# Designing an antibody against acyl carrier protein

Our target is acyl carrier protein from Planctomycetia: MSVEERVIEIVSEQMGVSKDQVSRETSFVNDLGADSLDTVELVMEFEEEFDITIPDEEAEKIQSVGQAIDYIEQHGHSAK

We start from this antibody Fv, its heavy chain (HC) and light chain (LC) each numbered sequentially: VH: QVQLQESGPGLVKPSETLSLTCTVSGFSLSRAAIHWVRQAPGKGLEWLGVILREGLTFYNTPFTSRLTISVDTSKNQFSLKLSSVTAADTAVYYCARWKFGAATHWGQGTLVTVSS VL: EIVLTQSPDFQSVTPKEKVTITCRASQSVSKSLHWYQQKPDQSPKLLIKHASELASGIPSRFSGSGSGTDFTLTINSLEAEDAATYYCQQSGNNQITFGQGTKLEIK

Co-folded model of the target and the binder:
Amino acid sequence: MSVEERVIEIVSEQMGVSKDQVSRETSFVNDLGADSLDTVELVMEFEEEFDITIPDEEAEKIQSVGQAIDYIEQHGHSAK
Amino acid sequence: QVQLQESGPGLVKPSETLSLTCTVSGFSLSRAAIHWVRQAPGKGLEWLGVILREGLTFYNTPFTSRLTISVDTSKNQFSLKLSSVTAADTAVYYCARWKFGAATHWGQGTLVTVSS
Amino acid sequence: EIVLTQSPDFQSVTPKEKVTITCRASQSVSKSLHWYQQKPDQSPKLLIKHASELASGIPSRFSGSGSGTDFTLTINSLEAEDAATYYCQQSGNNQITFGQGTKLEIK
Repeated sequence: MSVEERVIEIVSEQMGVSKDQVSRETSFVNDLGADSLDTVELVMEFEEEFDITIPDEEAEKIQSVGQAIDYIEQHGHSAK
Repeated sequence: QVQLQESGPGLVKPSETLSLTCTVSGFSLSRAAIHWVRQAPGKGLEWLGVILREGLTFYNTPFTSRLTISVDTSKNQFSLKLSSVTAADTAVYYCARWKFGAATHWGQGTLVTVSS
Repeated sequence: EIVLTQSPDFQSVTPKEKVTITCRASQSVSKSLHWYQQKPDQSPKLLIKHASELASGIPSRFSGSGSGTDFTLTINSLEAEDAATYYCQQSGNNQITFGQGTKLEIK
């Protein structure tokens, strides 16, 4: 699966929404209603799925699905 | 394989602090959400709180003044402290690993009785 | 707080019957509703995640359905080993809650 497909899967599962409601433009807070627990859990799931560490200052910049994909593609070596 | 094991004193006097540990294996502590859930004898499950990483916790609102959840990564241990306990805090206490909002792995639980 | 109300509180059932347990949320949790089984003196075990997704190792006689506020757990052909207490749990916000439980006994 591509990075995009894997990120959309995680977001869909965490937020309890169907995958067709999730695109690169989707904002975690504004579009999906993510609270502070949701956003931290999303980051932790991205870290585990892609075997990366996302520093807190970088995690704060990740506010949309596309931003998550871009960060992971730039920094990730998928060990899975 | 993922394993969680609770341990604690069994008996705590009223007004004192209940202290429990959850020793874990089979996953990275830096990437795990650990929740604490309790169950009073003959009653249902009650969520207490979660630790997502050192310094990042969420507590069930009624417990925010009495509850502390922490992690010691050097010992593979999570801790729960509940201050000012009463008989109402008598319960089996569980730690559990959480994924996508659901508890996928549970410890076997440890009974804590609050009695003078 | 999102309150989860299960129905019934208790049910005595005959093996091989179909059993239905409901969970009603006081506000929408979308699909973020999960079901657990707890046998006497044991830890809870995850049965269904995200309303309808069977957890690993769970027999296909268990199924879940629902979205929003109304959810159902179904056991299509009850077996003696299914005697237990069942709980729903929501993760739709940062204040996790469980239903009060439904106890199933075998007649």

Nothing here is measured; every structure and every effect on binding is a prediction.

## The loops around target Q14

Relative to the starting design, our first baseline, HC F100Y seems to leave predicted complex formation about the same. Either ring at this CDR-H3 position rests against target I10, E13, Q14 and E45, and the added hydroxyl finds no new partner. We keep phenylalanine.

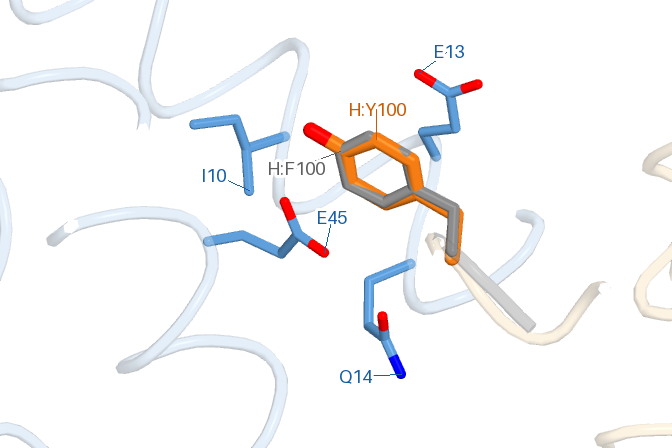
HC F100Y beside target I10, E13, Q14 and E45, with the old side chain gray, the new one orange and the target residues blue. Each close-up shows one of several predicted models, with close polar atoms joined by dashes; the text goes by what most predictions agree on, which may be fewer bonds.

Consider LC S30N, in CDR-L1. Predicted affinity rises above the baseline. Serine only grazes target G16, while asparagine brushes M15, G16 and V17. The larger amide may fit this loop better, though such light contacts hardly explain the gain. This design becomes the baseline.

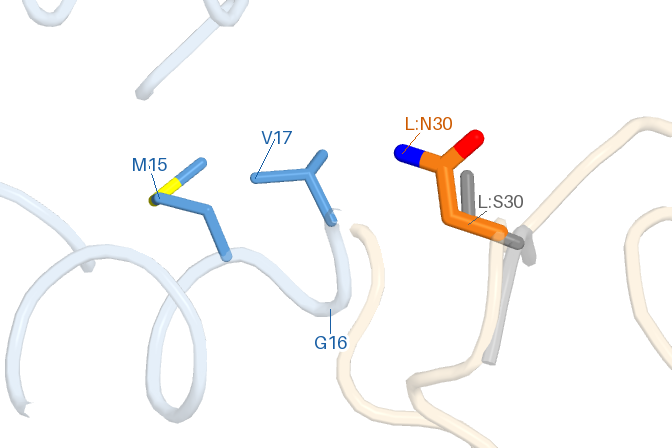
LC S30N beside target M15, G16 and V17.

For modelled binding, HC G101K in CDR-H3 makes little difference. Glycine just reaches target Q14; lysine lies against it and forms salt bridges with D38 and E41. HC F100 also gains a backbone hydrogen bond to target E45. But HC F58 leaves target S36, and LC N94 loses its backbone hydrogen bond to target D35, so gains and losses may cancel. The baseline stands.

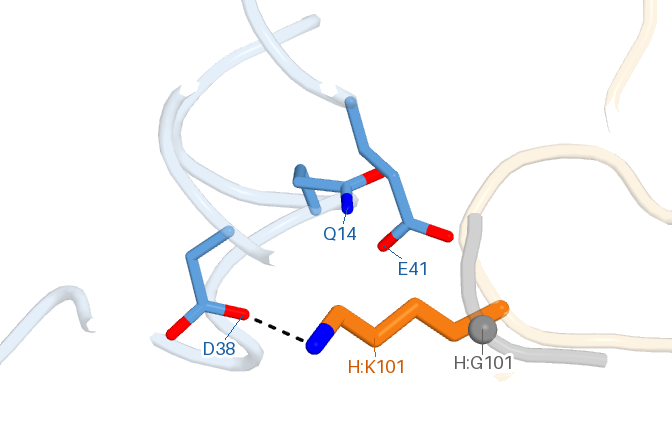
HC G101K with target Q14, D38 and E41.

## CDR-H1, CDR-H2 and the target's acidic stretch

For HC R53V, the prediction is impaired binding. This CDR-H2 arginine lies across target V40 and M44, forms salt bridges with E47 and D56, and hydrogen-bonds to the backbone of I54. Valine keeps no stable contact, presumably because it has neither the reach nor the charge. We keep arginine.

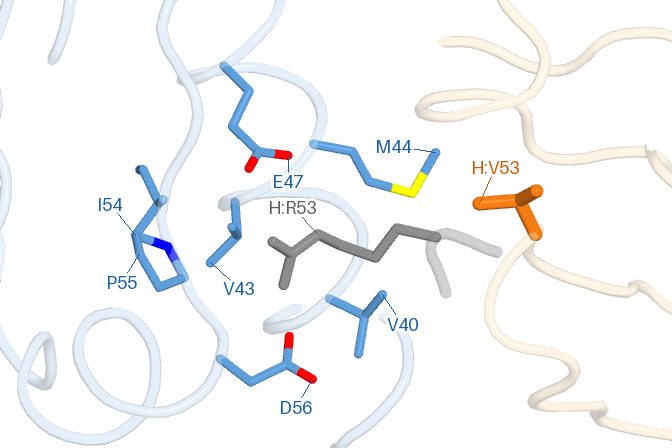
HC R53V with target V40, M44, E47, I54 and D56.

Relative to the baseline, HC R31H/F58V seems to disfavor the modelled complex. In CDR-H1, histidine still meets target E47 and E48, but gives up arginine's salt bridge to D51 and hydrogen bond to the I52 backbone. In CDR-H2, valine covers target L37 but no longer S36. HC R53 also loses target V40, M44 and I54. We cannot divide the cost between the substitutions, and we take neither.

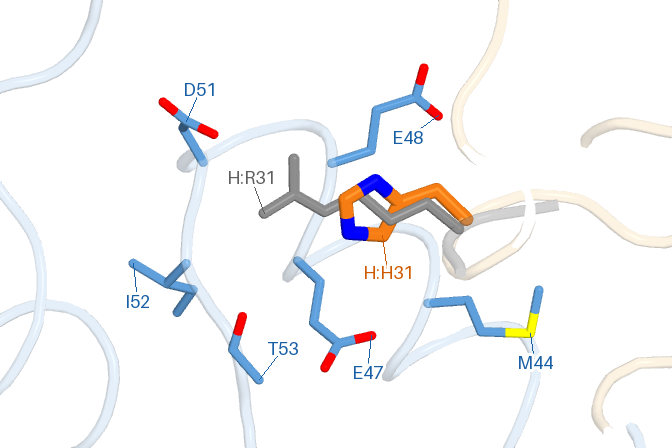
HC R31H with target E47, E48, D51 and I52.

Now consider HC A32L/LC K31P. Predicted affinity falls. In CDR-H1, leucine skims target M44 just as alanine does. In CDR-L1, proline stays against target G16 but loses lysine's backbone-to-backbone hydrogen bond with it; remember that proline has no amide hydrogen to donate. Again HC R53 loses target V40, M44 and I54. Either substitution could be responsible, and both are dropped.

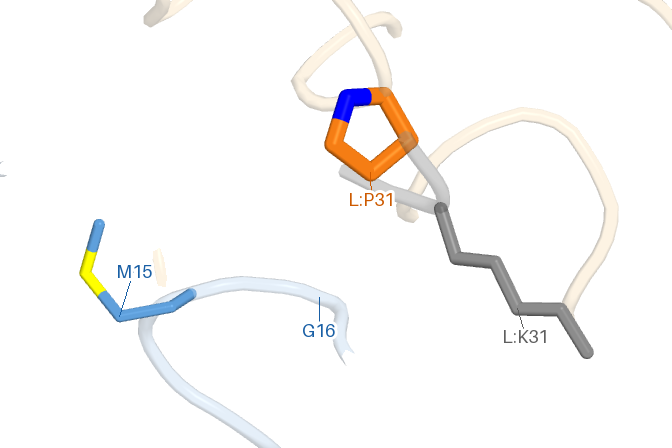
LC K31P beside target M15 and G16.

For predicted binding, HC R53L/E54R is very harmful. In the baseline, HC E54 sits near the like-charged target D56, so reversing its charge looks reasonable, but the design also removes the arginine that pairs with target E47 and D56. The complex cannot be modelled reliably, leaving us no new contacts to read. An arginine next door apparently cannot stand in for HC R53. The baseline stays.

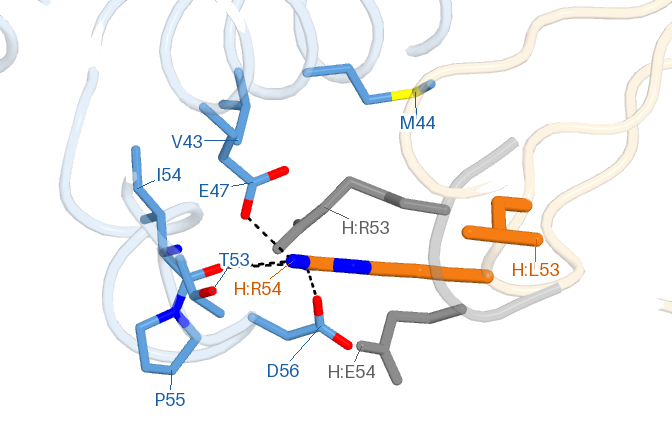
HC R53L/E54R with target M44, E47, I54 and D56.

## CDR-H3 and the light-chain loops

HC F100Y comes up again, now with LC N30 present, and the prediction is essentially unaltered binding. Both rings still cover target I10, E13, Q14 and E45, so the hydroxyl seems tolerated but unused. Phenylalanine remains.

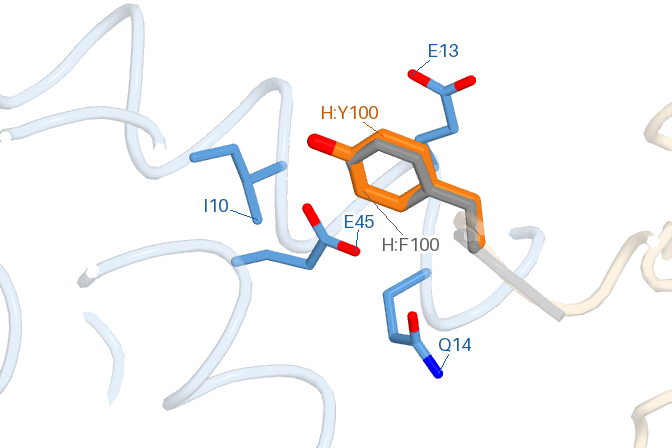
HC F100Y with target I10, E13, Q14 and E45.

Relative to the baseline, LC S91Q is predicted to favor complex formation strongly. The CDR-L3 serine hardly reaches target D38. Glutamine rests on L37 and hydrogen-bonds to both D38 and E41; its length plausibly brings a donor within range of these carboxylates.

The neighbors respond too. LC N30 and LC S32 gain hydrogen bonds to the backbones of target M15 and G16, respectively, and the LC N93 backbone bonds to target D35, although LC N94 stops resting on target L37. This is our new baseline.

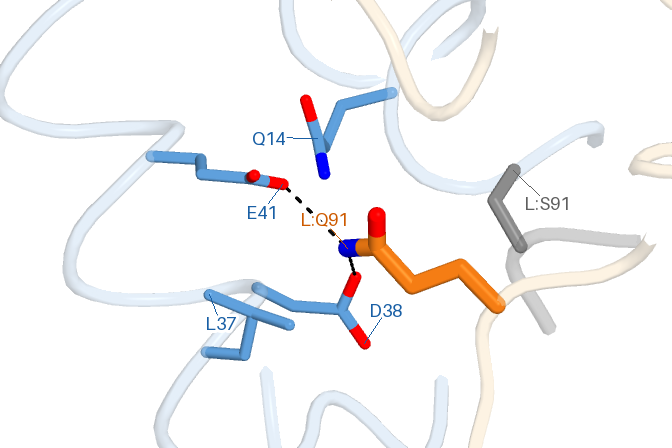
LC S91Q with target Q14, L37, D38 and E41.

Take LC S32N, in CDR-L1. Predicted affinity is neither clearly raised nor lowered. Serine already hydrogen-bonds to the backbone of target G16, and asparagine adds a bond to that of M15. An extra hydrogen bond may only repay the cost of stripping water from its partners. We stay with the baseline.

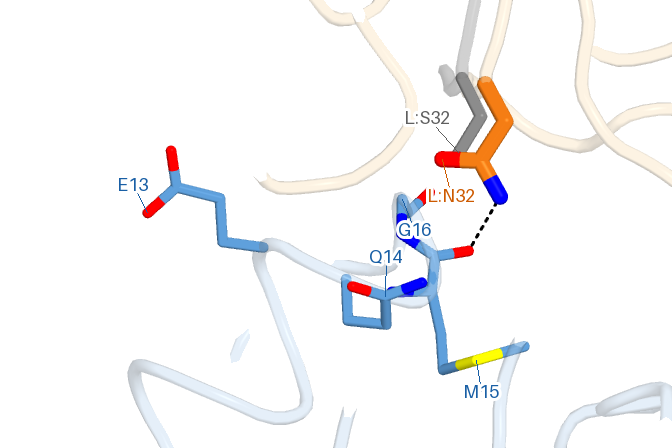
LC S32N beside target E13, Q14, M15 and G16.

For computed binding, HC F100L/LC N30G is largely inconsequential. Leucine keeps target E13, Q14 and E45 but misses I10. Glycine gives up asparagine's hydrogen bond to the target M15 backbone and its contact with V17, and only grazes G16. The contacts do not explain why this costs so little, especially given the earlier gain from LC N30. Neither substitution is kept.

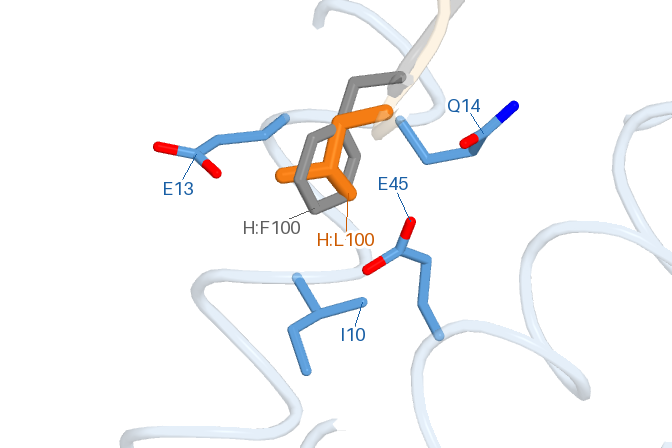
HC F100L with target I10, E13, Q14 and E45.

## Around the target helices bearing L37 and Q14

For HC L52M, in CDR-H2, the calculation gives about the same binding. Leucine covers the hydrophobic target residues L37, V40 and M44; methionine keeps the last two and trades L37 for E41. LC N30 and LC S32 lose their hydrogen bonds to the target backbone, with no evident net cost. Either nonpolar side chain seems acceptable, and leucine stays.

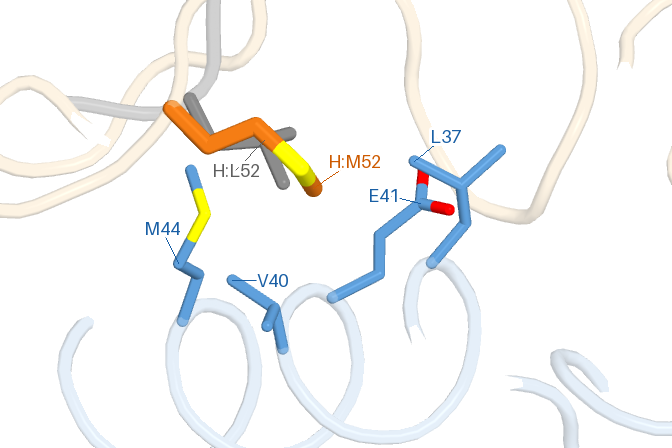
HC L52M with target L37, V40, E41 and M44.

Relative to the baseline, HC G101K/LC S32N seems to favor the predicted complex. Where glycine only brushes target Q14, lysine lies against it, hydrogen-bonds to its backbone and forms a salt bridge with D38. Asparagine moves the hydrogen bond at LC position 32 from the backbone of target G16 to that of Q14. Meanwhile, LC Q91 gives up its bond to target D38.

Recall that each substitution alone changes little. They may cooperate around target Q14, but the design with lysine alone lacks LC Q91, so the changed background could also matter. Both enter the baseline.

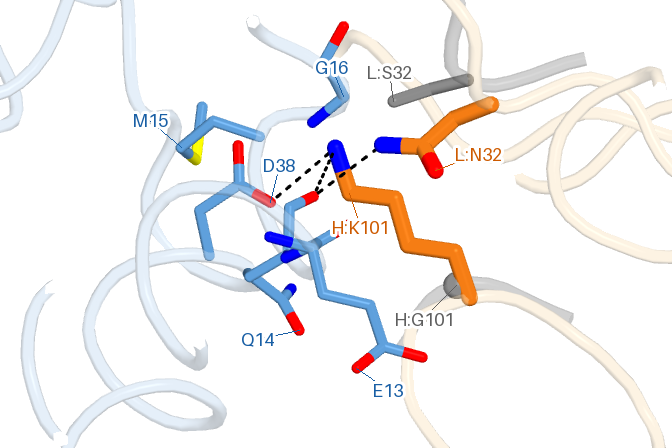
HC G101K/LC S32N with target Q14, M15, G16 and D38.

Consider LC Q95S, in CDR-L3. Predicted affinity stays about level. Glutamine makes only glancing contact with target L37, and serine makes no lasting contact, so there is probably little to lose. We keep glutamine.

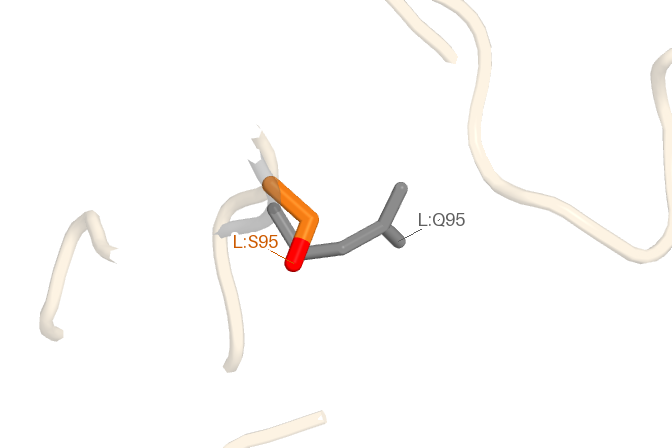
LC Q95S, with no target residue near enough to be drawn.

For modelled binding, HC F100P is harmful. Proline retains target Q14 and E45 but loses I10 and E13. The leucine design also misses I10 without an evident penalty, so the likelier causes are the loss of E13 or proline's constraint on the CDR-H3 backbone. Phenylalanine stays.

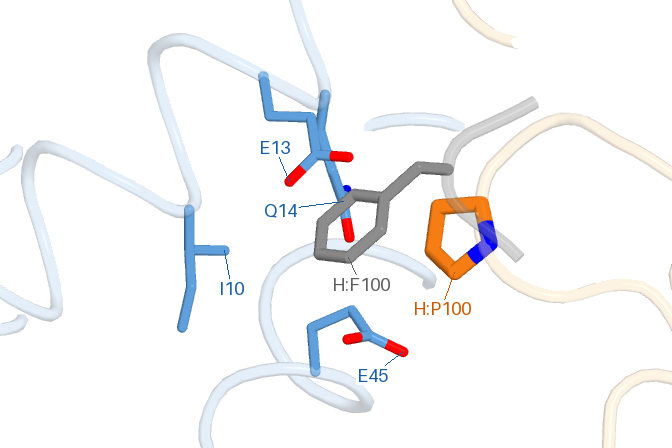
HC F100P with target I10, E13, Q14 and E45.

## The interface as a whole

The best design carries HC G101K and LC S30N/S32N/S91Q. It is predicted to bind far better than the start, and its interface is modelled with confidence.

Here is its sequence: VH: QVQLQESGPGLVKPSETLSLTCTVSGFSLSRAAIHWVRQAPGKGLEWLGVILREGLTFYNTPFTSRLTISVDTSKNQFSLKLSSVTAADTAVYYCARWKFKAATHWGQGTLVTVSS VL: EIVLTQSPDFQSVTPKEKVTITCRASQSVNKNLHWYQQKPDQSPKLLIKHASELASGIPSRFSGSGSGTDFTLTINSLEAEDAATYYCQQQGNNQITFGQGTKLEIK

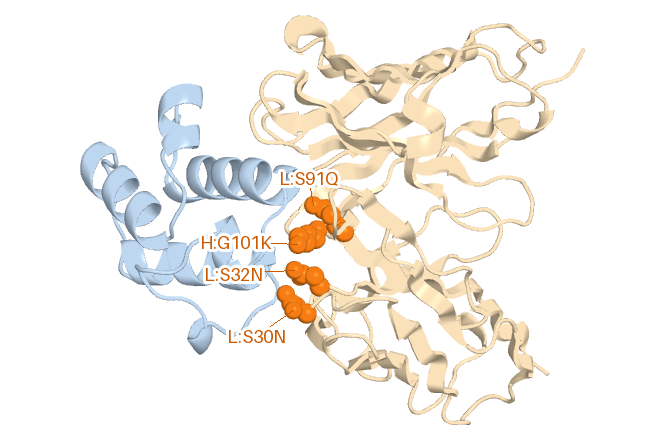
The final complex, with the target pale blue, the binder pale orange and side chains that differ from the start as orange spheres.

So what does this target want? The predictions favor long, positively charged side chains facing its acidic surface. The clearest case is HC R53, at target E47 and D56. HC R31 pairs with target D51 and HC K101 with target D38, though the evidence for their value comes from paired substitutions. HC K99, never varied, meets target E45 and E48.

On the light chain, the predictions favor amides that reach target carboxylates and backbone, above all LC Q91 at target E41. LC N30 and LC N32 line the backbone of target M15 and Q14, and their value appears to depend on context. The models also keep sizeable nonpolar side chains at HC 52, over target V40 and M44, and at HC 100, where an aromatic ring or leucine appears to serve.

Finally, the predictions argue against replacing HC R53 with a shorter nonpolar residue, even with an arginine added beside it, and against proline at HC 100. More tentatively, they favor leaving HC R31, HC A32 and HC F58 alone, and preserving the backbone hydrogen bond between LC K31 and target G16.